The antibody covered a largely helical surface of its target, a NifU family protein from Chloroflexota, where tyrosines, leucines and a tryptophan lay among histidines and threonines. The binder was an Fv, made of one heavy and one light variable domain. All structures and binding outcomes described here were estimated computationally, and none was measured.

Target sequence: MLMVTGNPIPKREMSKIPETATPPERMKALIETLNAYIAHYHGGSVEMVSFDGERLEVSLGGACEGCSLSEMTLQGWIKGTVQPFFPDLKEVVSAK

Starting design: VH: QVQLQQSGDDLVKPGASVKLSCKASGYTFTDFPIDWIKQRPGQGLEWIGRILPKLGVAYYNEIFKGKATLTVDISSSTAYIQLSSLSSEDSAVYFCAREKEFPFGLAYWGQGTSVTVSS VL: DIQMTQSPASLSASVGETVTITCRTSGDVYIPLAWYQQKQGKSPQLLVYNIDNLADGVPSRFSGSGSVTQYTLKISSLQPEDFGNYYCQHITLFQSTFGGGTKVEIK

The two are predicted to dock like this:
């Protein structure tokens, strides 16, 4: 099975994802992993709204809402975290 | 009051393994990741990896996969790094560190443990 | 995958001068970045977190800034106690990278 784009998601996360997953399905699984981390350590939330291969749109909640500086930093952290697995990713934006 | 107390320095032989400890106090151990950092004599800082104590999940810098193994003992609030198949390139100071607040920087550092691999 | 290029590798400056240290990233995203000072034989100390926030107890002569791929630590009015090594660090969930370091020597 050929990976669609980018590097494989770390094996620990891949135990929950079929090898045939599409890029949006793989991104969604990765964002769910980030959400579990954010919810545990930060008190916020992140959900994938859409992903077309280059643009990832997320919905931020909880402690992540309402602070423009914190929101910009969190978007950058999300991009930096996922981009090694999706090298064609150009931007991460939040739905408002 | 957050403190990370590291184990004493070690002199070890090539090919051996060593396990270093980092005991945390002054906070709830499971609420924060622990990062490990290597510094060879006269060299810069290298990030080894991060362990999330509650989940027992570790993430590694690719160059340290197979060399370093990160573990925790939640009951003693202690993080560990095991270094295997030691060579002279593993002679370094090893630090543990904790973030101030996720994900914004390592505010609390252990004092470092020096590992010397002698021939 | 994010590469960090820290410059300069070393600098010498007089007390009272302003110096600037730069980290460039291979990614074109505004990422969390921290700056550290390390004195010889000591653990690193956090100076700046999340690009431009001073850590507790850090003098106001230190400042951080950054945009997209270029991040800067500025030391205004350099003091004798500021000599040492400086490192940047980017931070993600799965990976982190330190810059190569900058040695600051006081004339």
């Amino acid at each position: 099975m050929l990976m669609v784009t980018g590097n494989p998601i770390p094996k620990r996360e891949m135990s929950k994802i079929p090898e045939t997953a599409t890029p949006p399905e793989r991104m969604k699984a990765l964002i769910e992993t980030l959400n579990a981390y954010i919810a545990h350590y930060h008190g916020g939330s992140v959900e994938m709204v859409s992903f077309d291969g280059e643009r990832l749109e997320v919905s931020l909640g909880g402690a992540c809402e309402g602070c423009s500086l914190s929101e910009m930093t969190l978007q950058g952290w999300i991009k930096g975290t996922v981009q090694p697995f999706f090298p064609d990713l150009k931007e991460v934006v939040s739905a408002k | 009051q957050v403190q990370l107390q590291q184990s004493g320095d070690d002199l070890v032989k090539p090919g051996a393994s060593v396990k270093l400890s980092c005991k945390a106090s002054g906070y709830t151990f499971t609420d924060f990741p622990i990062d490990w950092i290597k510094q060879r004599p006269g060299q810069g800082l290298e990030w080894i990896g991060r362990i999330l104590p509650k989940l027992g999940v570790a993430y590694y810098n690719e160059i340290f996969k197979g060399k370093a193994t990160l573990t925790v003992d939640i009951s003693s609030s202690t993080a560990y790094i095991q270094l295997s198949s030691l060579s002279s390139e593993d002679s370094a100071v090893y630090f543990c560190a904790r973030e101030k607040e996720f994900p914004f920087g390592l505010a609390y550092w252990g004092q470092g443990t020096s590992v010397t691999v002698s021939s | 995958d994010i590469q960090m290029t820290q410059s300069p590798a070393s600098l010498s400056a007089s007390v009272g001068e302003t110096v600037t240290i730069t980290c460039r990233t291979s990614g074109d995203v505004y990422i969390p970045l921290a700056w550290y000072q390390q004195k010889q034989g000591k653990s690193p100390q956090l100076l700046v977190y999340n690009i431009d926030n001073l850590a507790d107890g850090v003098p106001s002569r230190f400042s951080g800034s950054g945009s997209v791929t270029q991040y800067t630590l500025k030391i205004s009015s350099l003091q004798p106690e500021d000599f040492g090594n400086y490192y940047c660090q980017h931070i993600t969930l799965f990976q982190s990278t330190f810059g190569g370091g900058t040695k600051v020597e006081i004339k």

Numbering is sequential along each chain and follows no antibody scheme. Antibody residues are marked heavy or light, and all others belong to the target.

In the starting model, heavy Pro33 and heavy Leu52 lay against Tyr37 and Tyr41, while heavy Phe102 and heavy Pro103 in CDR-H3 reached Trp77. In CDR-L3, light Leu93 sat among Leu34, Tyr37 and Trp77, and light Phe94 met a patch that included Leu30 and Phe85. Light Asp28 formed a salt bridge with Lys79. Each trial was built on and compared with the template, the best design up to that point.

Trial 1 combined heavy L52F, heavy P103G and light L93I, and scored far below the starting design. The original residues had covered Tyr37, Tyr41, Trp77 and Leu34 between them. The variant could not be placed reliably on the target, so its contacts were unknown. Glycine may have loosened CDR-H3, but the other two substitutions also reshaped the interface.

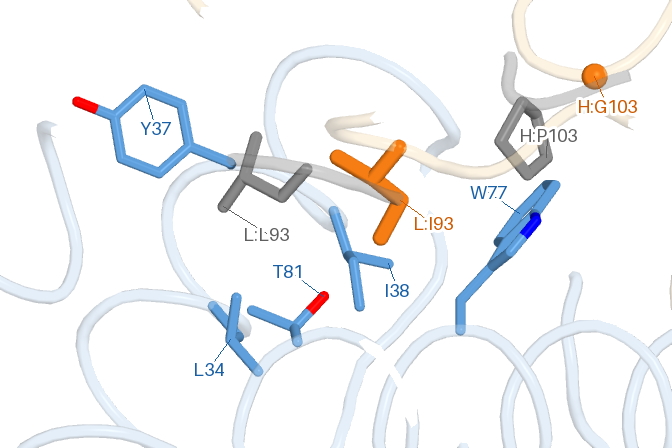
Light L93I and heavy P103G near target Leu34, Tyr37 and Trp77, with old side chains in gray, new ones in orange and target residues in blue. The close-ups each come from a single predicted structure, whose polar contacts are dashed; the description keeps to bonds found in a majority of the models.

In trial 2, heavy R50H with light F94V underperformed the template in silico. Heavy Arg50 had made no consistent target contact, whereas light Phe94 had touched Glu13, Leu30, Leu34, Thr81 and Phe85. No dependable pose emerged. Valine was plausibly too short to span that patch, although an effect of the heavy substitution could not be excluded.

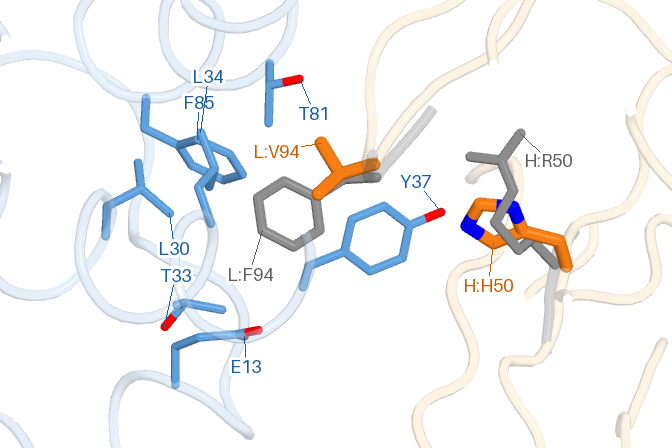
Light F94V and heavy R50H, laid onto the earlier design's pose, with target Leu30, Leu34, Tyr37 and Phe85.

Trial 3 introduced heavy P53I, light I31P and light P32M, and the result was more likely to bind, by the model. Heavy Pro53 had only grazed Tyr41, but the isoleucine formed a backbone hydrogen bond to it. Replacing proline frees a backbone amide and relaxes the loop, which may have helped. Light position 31 moved from brushing Gly76 to resting on Thr73, and light Met32 kept the Trp77 contact of the proline it replaced.

The pose shifted, and heavy Lys54 gained hydrogen bonds to His40 and Tyr41. Heavy Thr30 lost its bond to His40, heavy Val57 left Arg12, and light Val29 left Lys79. No single substitution could be credited, and all three entered the template.

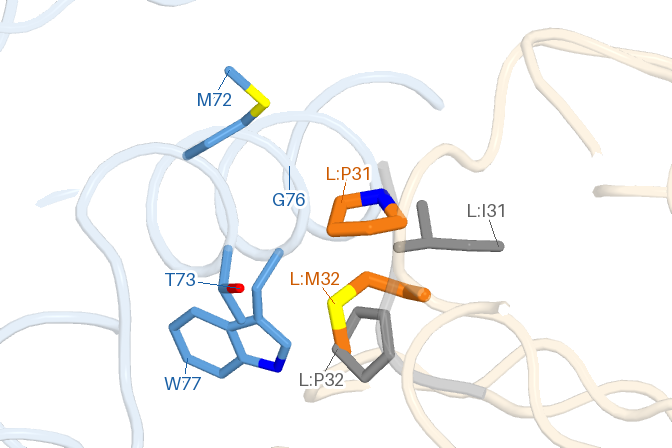
Light P32M and light I31P beside target Met72, Thr73, Gly76 and Trp77.

Heavy L52Y, heavy E101R and light M32P, tested in trial 4, were predicted to be severely damaging. Heavy Leu52 had lain against Tyr37 and Tyr41 and light Met32 against Trp77, while heavy Glu101 had no steady partner. With no trustworthy pose, the cause stayed open. The light substitution created two consecutive prolines, which may have overconstrained CDR-L1.

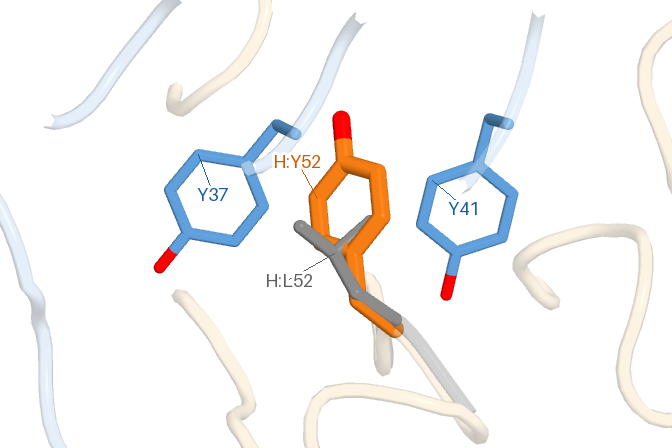
Heavy L52Y next to target Tyr37 and Tyr41.

Trial 5 made heavy E99M, light F94V and light Q95I, and scored far below the template. Heavy Glu99 and light Gln95 had only skimmed Tyr37 and Pro84, respectively, but light Phe94 had engaged Leu30, Thr33, Leu34, Thr81 and Phe85. The model settled on no convincing complex. Loss of the ring was again a reasonable suspect, though it was not isolated.

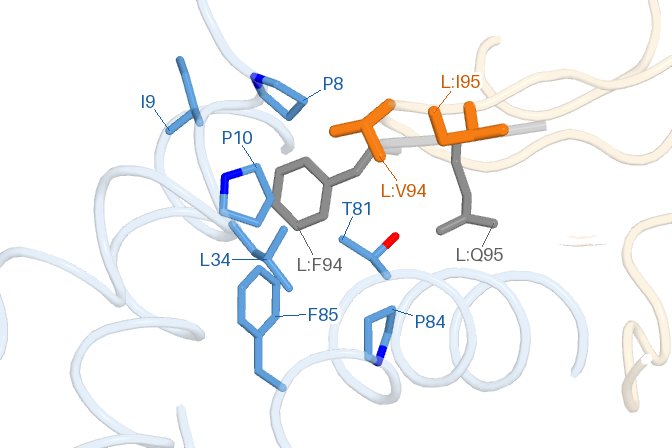
Light F94V and light Q95I with target Leu34, Thr81, Pro84 and Phe85.

With heavy E101R, heavy F102K and light L93I, the design in trial 6 was less likely to bind, by the model. Heavy Phe102 had nestled among Tyr37, His42, Leu69, Leu74 and Trp77. The lysine, like the new arginine, lay against Gly66 instead, suggesting that a charged side chain suited this mostly nonpolar site poorly. Light Ile93 retained Leu34 and Tyr37 but lost Trp77 and Thr81, including the backbone hydrogen bond to the latter. Heavy Pro103 also came away from Thr73 and Trp77.

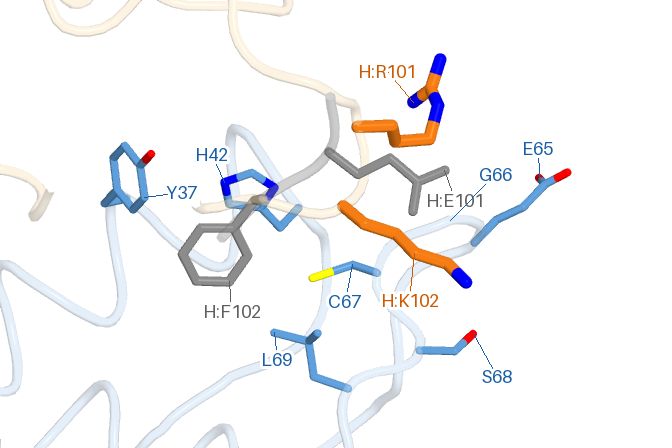
Heavy F102K and heavy E101R with target Tyr37, His42, Gly66 and Leu69.

Trial 7, comprising heavy A58L, light L93V and light Q95Y, underperformed in silico. Heavy Leu58 reached Ile9 and Lys11, and light Tyr95 settled on Pro84, where their predecessors had made only glancing contacts. Light Val93, however, lost both the packing and the backbone hydrogen bond at Thr81, and light Tyr30 and light Pro31 left Met72 and Thr73. Valine and isoleucine both branch next to the backbone, a shape that may fit this site less well than leucine.

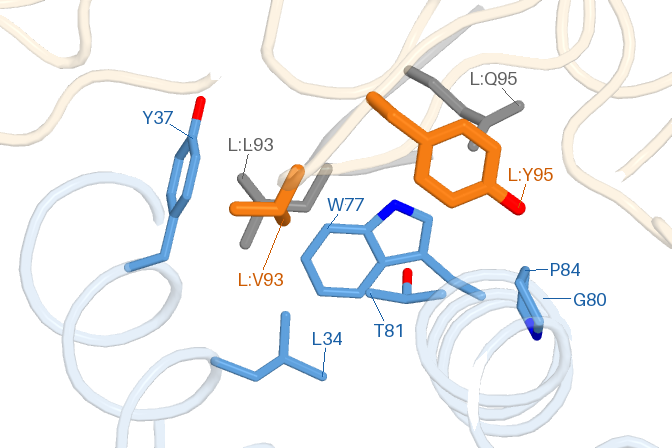
Light L93V and light Q95Y near target Leu34, Trp77, Thr81 and Pro84.

In trial 8, heavy P33Y and light Y30L together scored far below the template. Heavy Pro33 had touched both Tyr37 and Tyr41, but the bulkier tyrosine kept only Tyr41. Light Tyr30 had rested on Met72, whereas the leucine merely brushed Gly76. The pose moved and further contacts with Tyr41, Leu69 and Thr73 disappeared, consistent with a poorer fit across both chains.

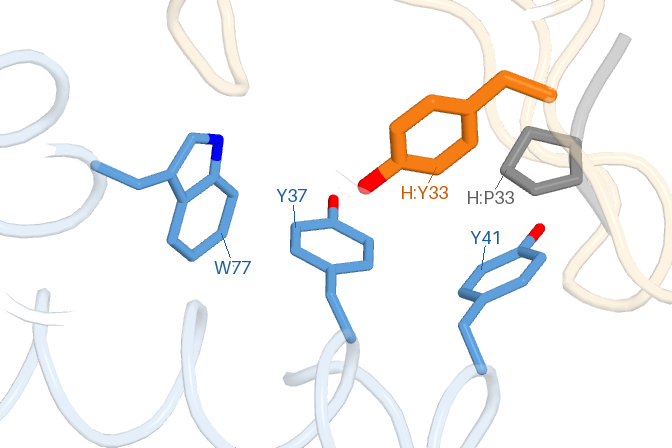
Heavy P33Y with target Tyr37, Tyr41 and Trp77.

Trial 9 paired heavy D31F with light F94V and was predicted to be damaging. Heavy position 31 stayed at the fringe of Tyr41. Light Val94 held only Thr81, giving up Leu30, Thr33, Leu34 and Phe85, which supported the idea that this patch needed a large side chain. Heavy Ile53 and heavy Lys54 also lost their hydrogen bonds to the target, so the loss was not confined to one loop.

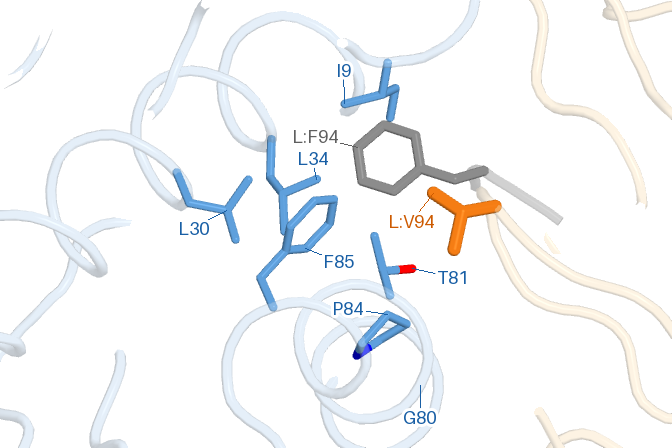
Light F94V with target Leu30, Leu34, Thr81 and Phe85.

Trial 10 paired heavy F102P with heavy F104L and outperformed the template in silico by a wide margin. Heavy Pro102 kept Tyr37, gave up the phenylalanine's other packing and formed a backbone hydrogen bond to His42. Heavy Leu104 preserved the contact with Leu69. Heavy Glu101, previously unengaged, now lay against His42 and hydrogen bonded to Ser68, and light Met32 added Thr73, although heavy Leu52 and heavy Lys54 withdrew from Tyr41.

Proline may have held CDR-H3 in a shape that presented its polar groups to the target, but the two substitutions were not tested separately. Both were carried into the template.

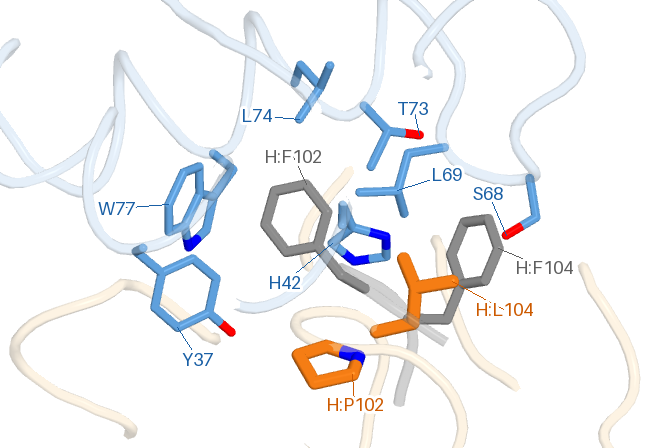
Heavy F102P and heavy F104L among target Tyr37, His42, Ser68, Leu69 and Trp77.

Heavy F32E, light T92W and light L93F made the design in trial 11 far less likely to bind, by the model. Heavy Phe32 had scarcely reached Tyr41, while light Thr92 had sat against Gly80 and Thr81, beside the pocket holding light Leu93. No reliable pose was found. Two larger rings may have been too much for a loop lying so close to the target helix.

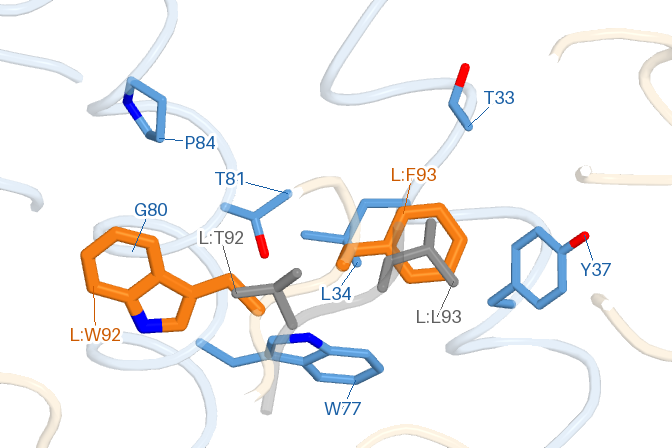
Light L93F and light T92W near target Leu34, Tyr37, Trp77, Gly80 and Thr81.

Trial 12 tested heavy D31F with heavy P102H and scored far below the template. Heavy position 31 again only skimmed Tyr41. Heavy His102 kept the backbone hydrogen bond to His42 but leaned on Trp77 instead of Tyr37. As the pose shifted, heavy Glu101 gained Cys67 and heavy Leu55 lost Ala36. The bond to His42 was apparently not enough to preserve the predicted advantage.

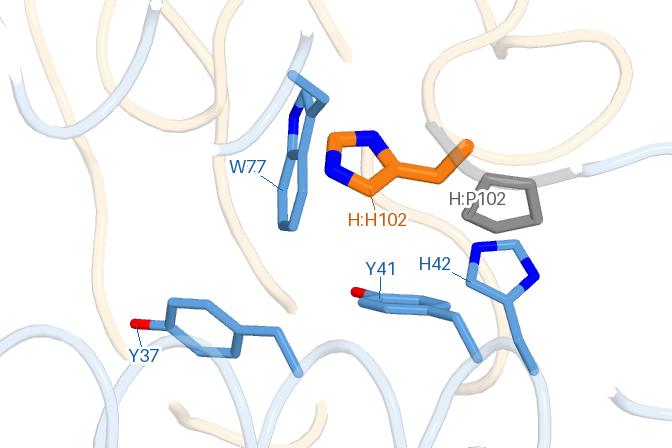
Heavy P102H with target Tyr37, Tyr41, His42 and Trp77.

In trial 13, light T92Y, light L93Y and light F94E were predicted to be highly damaging. The three original residues had covered a broad area, from Gly80 and Trp77 to Leu30 and Phe85, and the variant could not be positioned with confidence. Crowding by the tyrosines and a negative charge facing a nonpolar patch were both plausible causes.

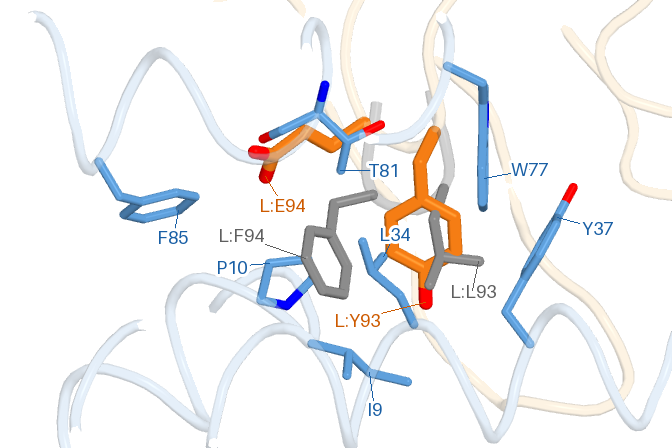
Light L93Y and light F94E with target Leu34, Tyr37, Trp77 and Phe85.

Trial 14 brought together heavy L104P, light L93E and light F94Y, and greatly underperformed in silico. Heavy Leu104 had touched Leu69, and the two light residues had supplied much of the hydrophobic contact. There was no credible pose to inspect. Burying glutamate among Leu34, Tyr37 and Trp77 would be expected to be costly, so the trial said little about the proline or tyrosine alone.

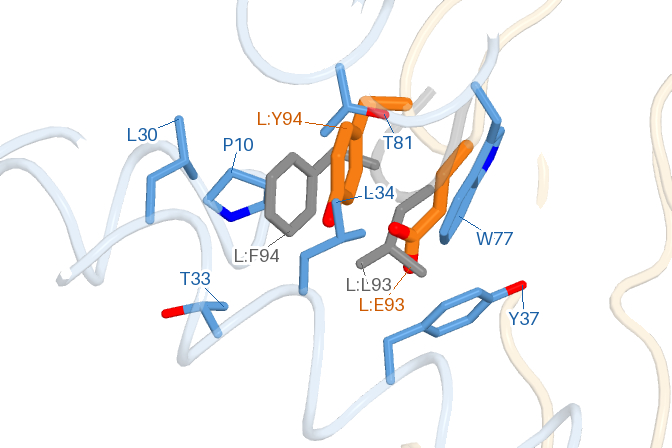
Light F94Y and light L93E near target Leu30, Leu34, Tyr37 and Trp77.

Heavy P102V and heavy L104F left the design in trial 15 much less likely to bind, by the model. Heavy Val102 touched Ser68, losing Tyr37 and the hydrogen bond to His42. Heavy Phe104 added Thr73 and Trp77 to its Leu69 contact, and CDR-H2 gained contacts with Tyr41. However, heavy Glu101 lost its His42 contact and its bond to Ser68, and heavy Pro103 left Trp77. The extra packing seemingly could not replace the earlier arrangement of CDR-H3.

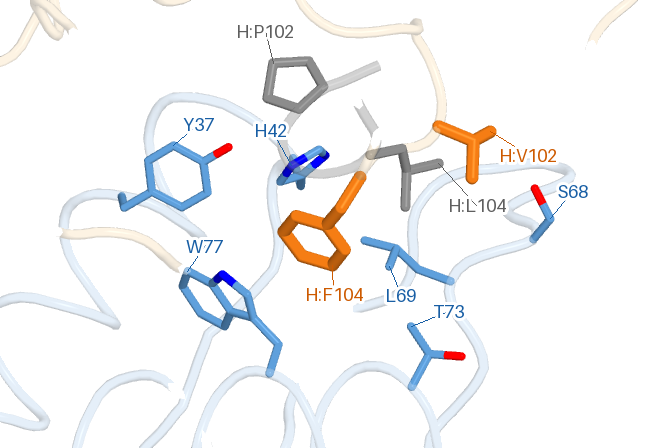
Heavy L104F and heavy P102V with target His42, Ser68, Leu69, Thr73 and Trp77.

Trial 16 combined heavy P103I with light T92L and scored far below the template. Heavy Ile103 kept Leu69 and Trp77 and added Tyr37, while light Leu92 kept Gly80 and traded Thr81 for Trp77. CDR-H2 again gained contacts with Tyr41, but heavy Glu101 lost His42, heavy Leu55 lost Ala36 and light Pro31 lost Thr73. These mixed changes did not clearly explain so large a drop.

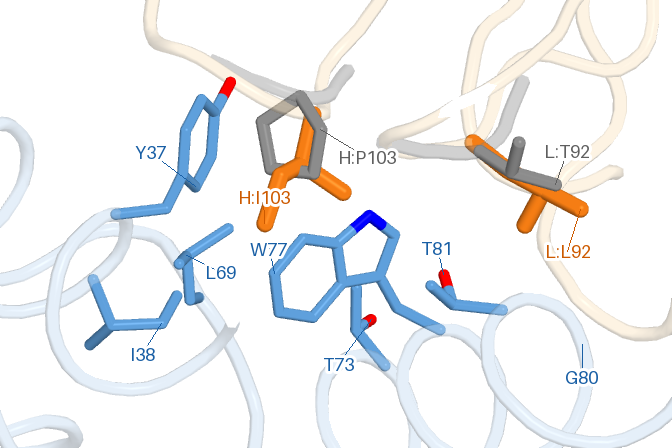
Heavy P103I and light T92L with target Tyr37, Leu69, Trp77, Gly80 and Thr81.

The best design overall was the one from trial 10, which scored far above the start in silico. It carried heavy P53I, light I31P and light P32M from trial 3, together with heavy F102P and heavy F104L.

Final design: VH: QVQLQQSGDDLVKPGASVKLSCKASGYTFTDFPIDWIKQRPGQGLEWIGRILIKLGVAYYNEIFKGKATLTVDISSSTAYIQLSSLSSEDSAVYFCAREKEPPLGLAYWGQGTSVTVSS VL: DIQMTQSPASLSASVGETVTITCRTSGDVYPMLAWYQQKQGKSPQLLVYNIDNLADGVPSRFSGSGSVTQYTLKISSLQPEDFGNYYCQHITLFQSTFGGGTKVEIK

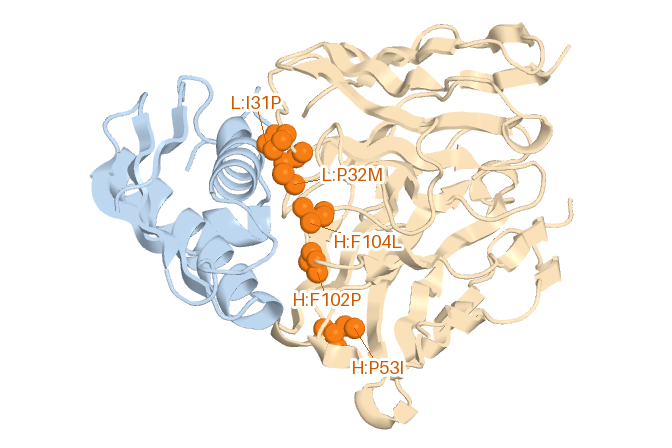
The whole final complex, with the target in pale blue, the binder in pale orange and the side chains that differ from the start as orange spheres.

Against this target, the predictions favored a hydrophobic CDR-L3 of closely matched shape. Light position 93 called for leucine, fitting among Leu34, Tyr37 and Trp77 with a backbone hydrogen bond to Thr81. Light position 94 called for a nonpolar ring spanning Pro10, Leu30, Thr33, Thr81 and Phe85, and light position 92 for a small residue against Gly80. In CDR-H3, the preferred arrangement had prolines at heavy positions 102 and 103 against Tyr37 and Trp77, heavy Leu104 on Leu69, and heavy Glu101 engaging His42 and Ser68. Around this core, heavy Pro33 and CDR-H2 covered the helix from Ala36 to Tyr41, light Tyr30, light Pro31 and light Met32 covered Met72, Thr73 and Trp77, and light Asp28 paired with Lys79.

Because substitutions always came in groups, these preferences remained inferences. The predictions disfavored designs that shrank light Phe94, put branching next to the backbone at light position 93, brought charge or extra bulk into light positions 92 to 94, or replaced either CDR-H3 proline. They favored a compact CDR-H3 that kept its hydrogen bonds to His42 and Ser68 over one with larger side chains and more packing.